# Designing a minibinder against a DUF309 protein

The target is a DUF309 domain-containing protein from Acidobacteriota.

Target sequence: MNDSEFVRAVERCEFPKESFHHRDHIRLAWIYLRQCDRGEAERRMADTIRRFAAHHGVTDKYHETITLAWMRLVAHALAQAPDAALQDLVGRVPSLLDKNAIAEYYSDAVLQSDAAKSAWAEPDKRPLP

Starting binder sequence: SREEEERERERARRRAEEFFRRLEALRREVEGLPARERVRRLRELYIDYQDEGFYLSPIEWEILQEVSREMKRVLRRFRRR

All structures and effects on binding here are a prediction model's estimates, plausible perhaps, but not measured.

## D51Q/L64F

The first mutant changes binder loop residue Asp51 to glutamine and Leu64, in helix 3, to phenylalanine. Predicted binding is greatly reduced. Originally, Asp51 hydrogen-bonds to target His21, and Leu64 rests against target Lys99 and Asn100. The mutant cannot be placed reliably, so neither change can be singled out. The starting sequence remains the working design.

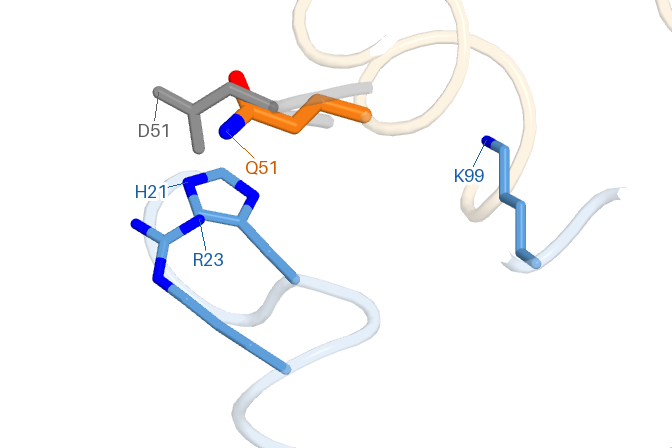
D51Q, with the old side chain gray, the new one orange, and target His21, Arg23 and Lys99 blue. Only one of the repeated predictions is pictured each time, with dashes for its possible hydrogen bonds; the description keeps to bonds found in a majority of the models.

## Y55F/Q65E

Binder loop residue Tyr55 becomes phenylalanine and Gln65, in helix 3, becomes glutamate. Predicted affinity is much lower, and the binding geometry is uncertain. Phenylalanine lacks the hydroxyl that likely bonds Tyr55 to target Thr67, while glutamate may repel target Asp108, the hydrogen-bond partner of Gln65.

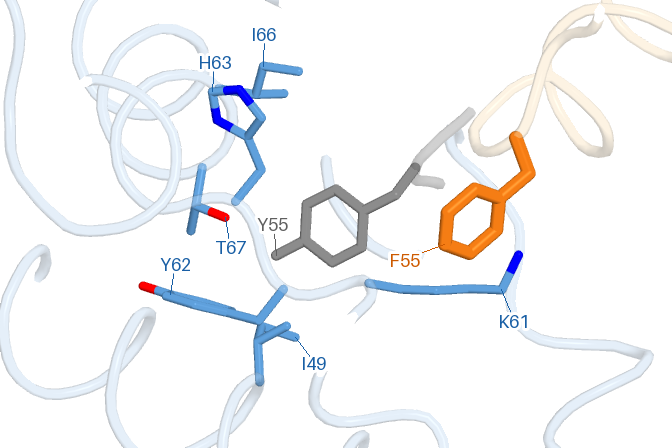
Y55F laid onto the earlier pose, among target Ile49, Lys61, Tyr62, His63, Ile66 and Thr67.

## R43L/W61M

With leucine replacing Arg43 in helix 2 and methionine replacing Trp61 in helix 3, the binder is much less likely to bind, by the model. Position 43 loses its contact with target Pro94. Trp61 lies against target Lys99, Asn100, Ile102 and Leu111 and hydrogen-bonds to Asp108, whereas the slimmer methionine only grazes Asp108 and Leu111. Both losses may contribute.

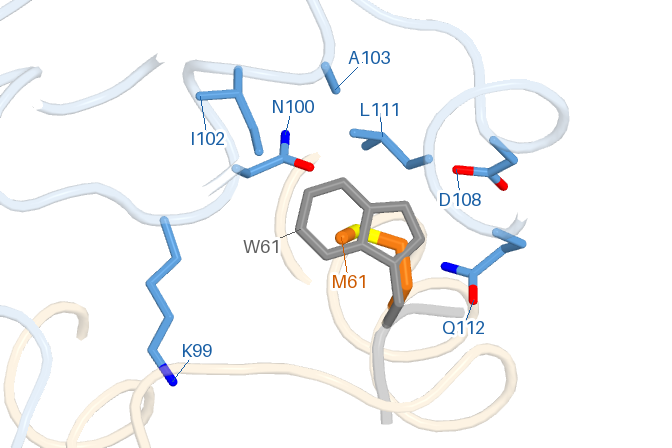
W61M beside target Lys99, Asn100, Ile102, Asp108 and Leu111.

## D51E/Q65H

Binder Asp51 lengthens to glutamate and Gln65 becomes histidine. Predicted binding is improved. Glu51 still hydrogen-bonds to target His21 and now reaches Arg23 to form a salt bridge. His65 keeps the bond to target Asp108 and adds one to Asn100. These gains apparently outweigh losses elsewhere, including binder Trp61's bond to target Asp108. Both changes enter the working design.

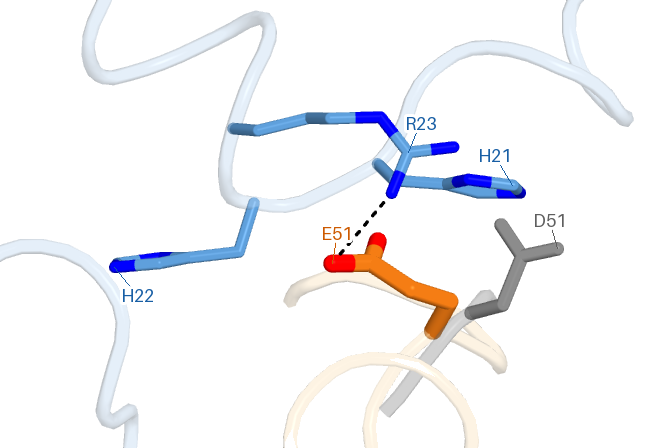
D51E beside target His21, His22 and Arg23.

## W61L/H65A

In binder helix 3, Trp61 becomes leucine and His65 alanine. Predicted affinity is far lower, and no dependable complex emerges. The smaller side chains presumably give up both tryptophan's broad contact with target Lys99, Ile102 and Leu111 and histidine's bonds to target Asn100 and Asp108.

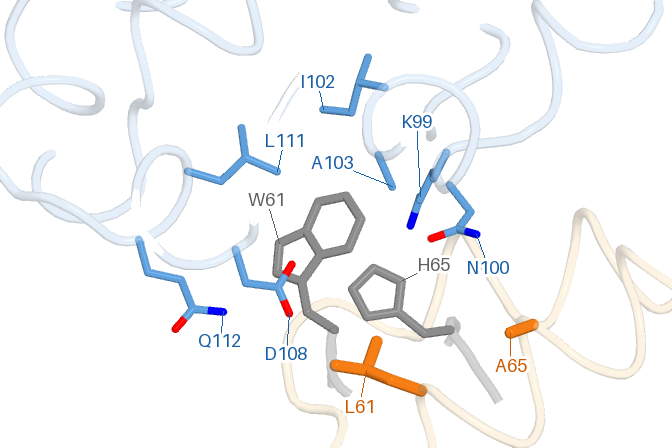
W61L/H65A laid onto the earlier pose, with target Lys99, Asn100, Ile102, Asp108 and Leu111.

## A35P/R43Y

Proline replaces Ala35 and tyrosine replaces Arg43, both in binder helix 2. Predicted affinity is higher. Like arginine, Tyr43 leans on target Pro94, but it also hydrogen-bonds to that residue's backbone. Nearby, binder Ile47 and Gln50 gain contacts with target Asp98, and binder Asp48 pairs with target Arg23. Position 35 has no lasting target contact before or after, so any effect of proline is probably indirect. Both changes are kept.

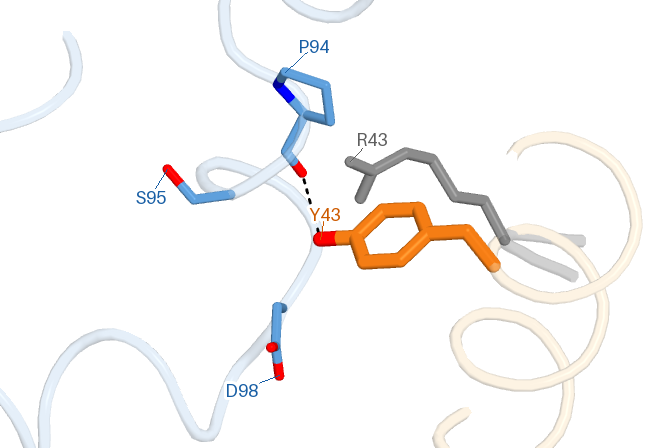
R43Y beside target Pro94, Ser95 and Asp98.

## Y46I/Y55F

Binder Tyr46, in helix 2, becomes isoleucine, and Tyr55 becomes phenylalanine. Predicted binding is sharply reduced. Ile46 scarcely reaches target Asp98, to which tyrosine hydrogen-bonds. Phe55 loses the bond to target Thr67 and trades target Tyr62 and His63 for Phe52, Ala53 and Val58. The hydroxyl may hold this ring in place, although the changes are not tested separately.

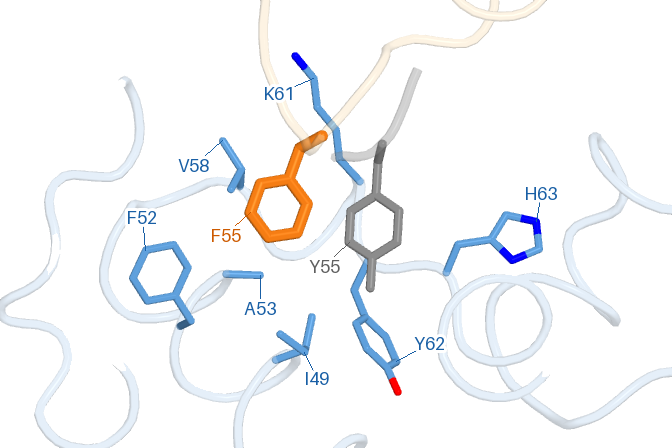
Y55F among target Ile49, Phe52, Ala53, Val58, Lys61, Tyr62 and His63.

## W61T/L64W

Threonine at 61 and tryptophan at 64 move the binder's largest ring one turn along helix 3. By the model, this mutant is far less likely to bind. Its placement is unreliable, but threonine probably cannot cover target Lys99 and Ile102 as Trp61 does, and tryptophan may crowd leucine's site beside target Lys99 and Asn100.

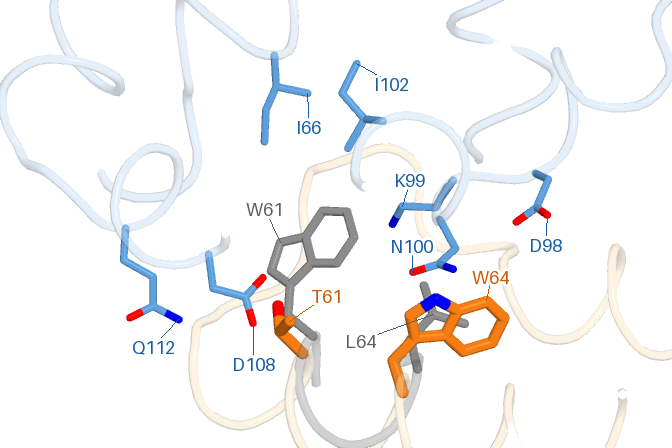
W61T/L64W with target Asp98, Lys99, Asn100, Ile102 and Asp108.

## E51L/F54V

In the binder loop, Glu51 becomes leucine and Phe54 valine. Predicted affinity is much lower, with no trustworthy bound structure. Leucine cannot reproduce glutamate's polar links to target His21 and Arg23. Valine is probably too short to replace the ring that meets target His22, His25, Ile66 and Trp70.

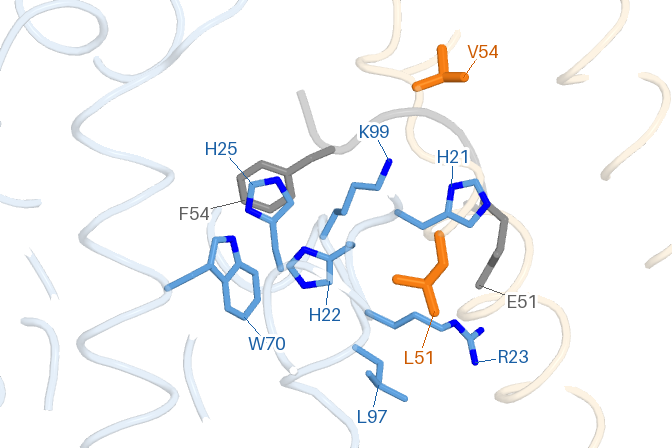
E51L/F54V laid onto the earlier pose, near target His21, His22, Arg23, His25 and Trp70.

## E51I/F54G

The same binder positions now take isoleucine and glycine. Predicted binding is again greatly reduced, and the geometry unresolved. Isoleucine is nonpolar like leucine, while glycine removes the side chain at 54 altogether and may loosen the loop.

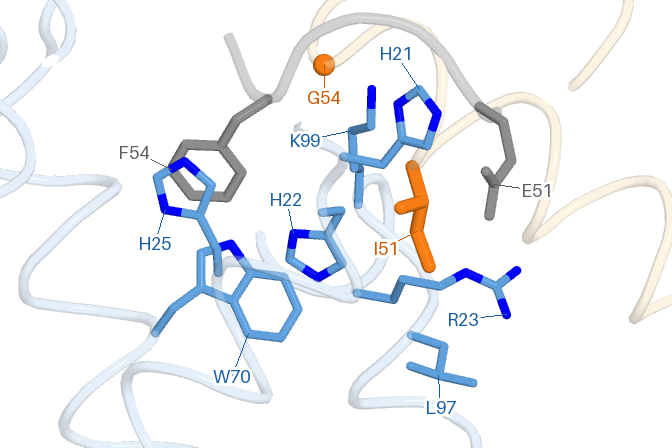
E51I/F54G laid onto the earlier pose, near target His21, His22, Arg23, His25 and Trp70.

## F54H/L64M

Binder Phe54 becomes histidine and Leu64 methionine. Predicted affinity is lower. His54 holds none of phenylalanine's contacts, suggesting that a smaller, more polar ring suits this site poorly. Met64 leaves target Lys99 and only brushes Asn100. Binder Glu51 gains bonds to the target backbone, but binder Tyr55 loses target Tyr62, His63 and Thr67.

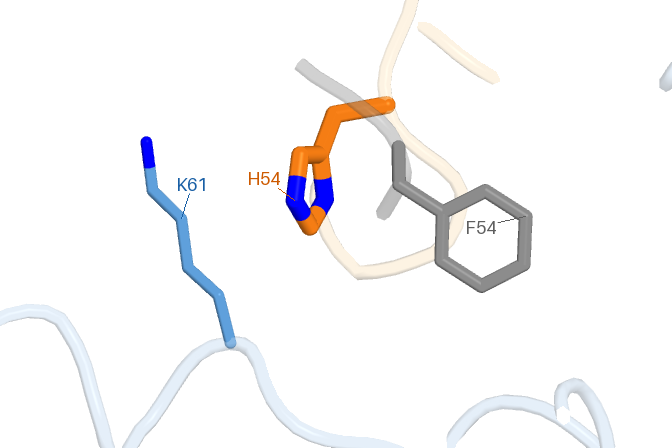
F54H near target Lys61, with the old binder laid onto the new pose.

## Q50P/E52S

Proline replaces Gln50 in binder helix 2, and serine replaces loop residue Glu52. The model finds binding much less likely. Gln50's hydrogen bonds to target Asp98 and Lys99 vanish and the binder shifts, perhaps because proline also distorts the helix end. The backbone of Ser52 bonds to target Lys99, which Glu52 only skims, but binder Gly53 loses its own bond to that lysine.

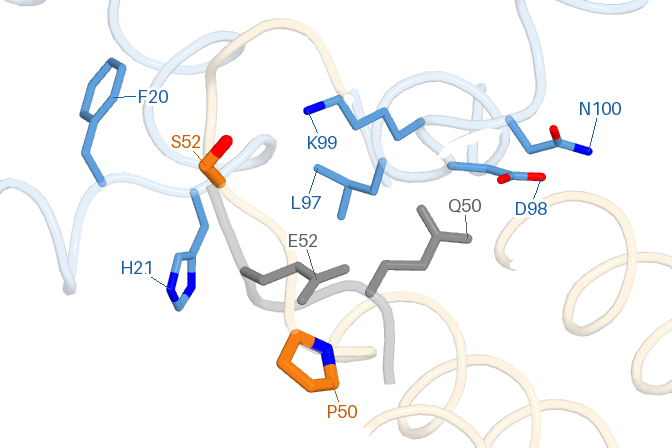
Q50P/E52S with target Phe20, His21, Leu97, Asp98, Lys99 and Asn100.

## I47Y/L64Y

Tyrosines replace binder Ile47, in helix 2, and Leu64. Predicted binding is strongly reduced. Ile47 normally sits against target Leu97 and Asp98, and Leu64 against target Lys99 and Asn100. Rings may be too bulky at either site, though the complex is too uncertain to show this.

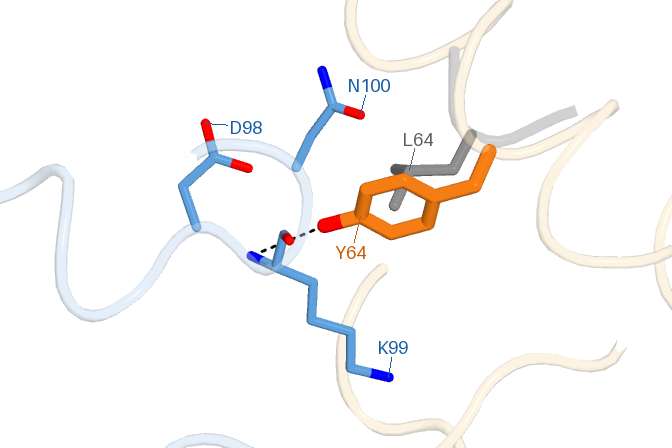
L64Y beside target Asp98, Lys99 and Asn100.

## R27E/E51Y

Binder Arg27, in helix 1, becomes glutamate, and Glu51 becomes tyrosine. This mutant is more likely to bind, by the model. Tyr51 lies against target His21 and Arg23, giving up glutamate's hydrogen bond and salt bridge, and binder Asp48 also loses its salt bridge. An aromatic face may compensate by fitting against the flat histidine and arginine groups. Position 27 stays off the interface but could contribute indirectly. Both changes are carried forward.

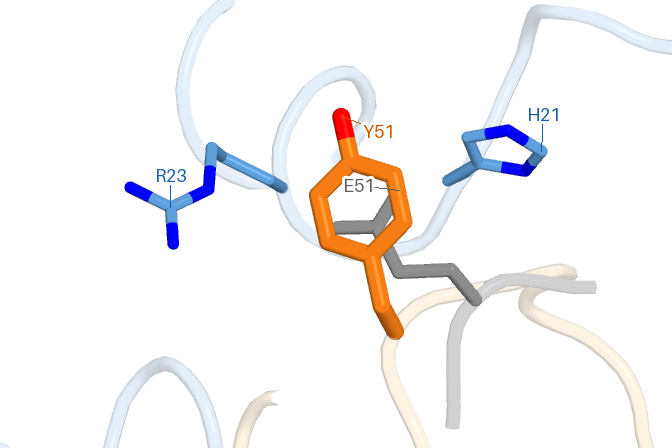
E51Y beside target His21 and Arg23.

## F20Y/Y43R

Binder Phe20, in helix 1, becomes tyrosine, and Tyr43 reverts to arginine. Predicted affinity is far lower. Arg43 still touches target Pro94, and neither residue at binder position 20 engages the target steadily. Binder Ile47 and Gln50 lose links to target Asp98, but the contacts do not fully explain so large a drop.

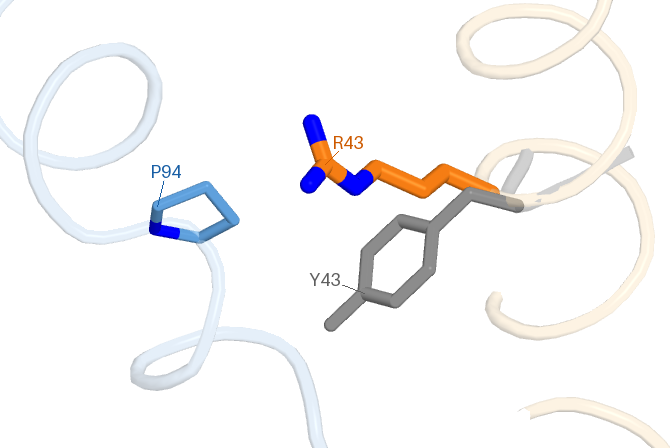
Y43R beside target Pro94, with the old binder laid onto the new pose.

## E52R/S68A

Arginine replaces binder Glu52, and alanine replaces Ser68 in helix 3. Predicted binding is greatly reduced, leaving no reliable arrangement to inspect. In the working design, Glu52 touches target His21 and bonds through its backbone to target Lys99, which arginine might repel. Alanine lacks the hydroxyl for Ser68's bond to target Asn100.

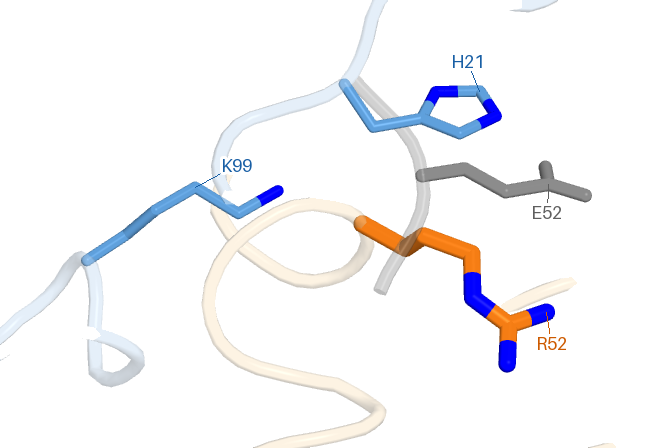
E52R laid onto the earlier pose, beside target His21 and Lys99.

## E18A/E52R

Arginine at binder position 52 is now paired with alanine in place of Glu18, in helix 1. Predicted affinity is again much lower, and the placement uncertain. Glu18 has no steady target contact, so suspicion falls on the shared charge reversal near target Lys99, although E52R is never tested alone.

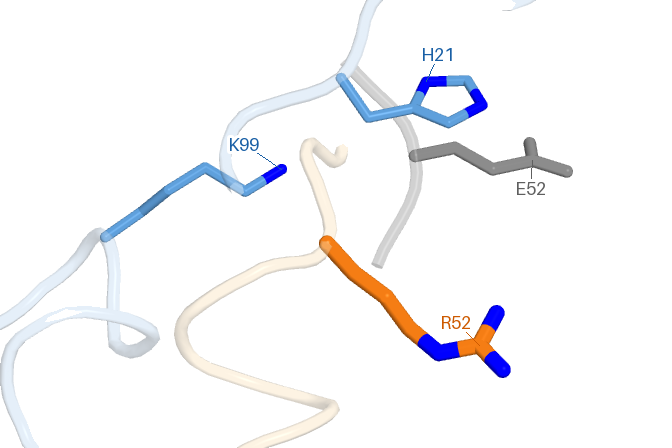
E52R from this mutant laid onto the earlier pose, with target His21 and Lys99.

## R27E/A35P/R43Y/D51Y/Q65H

The best design overall is the working design reached with R27E/E51Y. It carries these five changes from the start, and its predicted affinity is much higher, with a confidently modelled interface.

Final binder sequence: SREEEERERERARRRAEEFFRRLEALEREVEGLPPRERVRRLYELYIDYQYEGFYLSPIEWEILHEVSREMKRVLRRFRRR

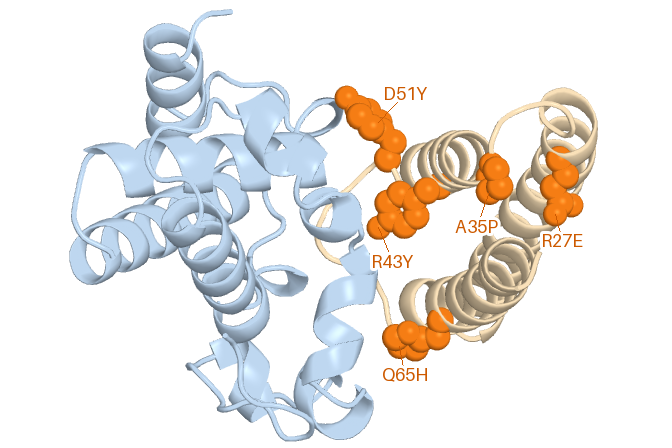
The final complex, with the target pale blue, the binder pale orange, and side chains that differ from the start as orange spheres.

## What the target wants from a binder

In binder helix 2, the predictions favor tyrosine at 43 against target Pro94, with Tyr46, Ile47 and Gln50 supplying packing and hydrogen bonds around target Asp98. In the binder loop, they favor tyrosine at 51, or otherwise glutamate, beside target His21 and Arg23. They also favor Glu52 near target Lys99, Phe54 against target His22, and Tyr55 with its bond to target Thr67. In binder helix 3, they favor a broad Trp61, a compact Leu64, and hydrogen-bonding His65 and Ser68, facing the target patch around Lys99, Asn100 and Asp108.

The predictions disfavor smaller side chains at binder positions 46, 54 and 61, loss of the hydroxyl at 55, rings at 47 or 64, proline at 50, aliphatic residues at 51, arginine at 52 and glutamate at 65. Because every mutant pairs two changes, each preference at a single position remains an inference.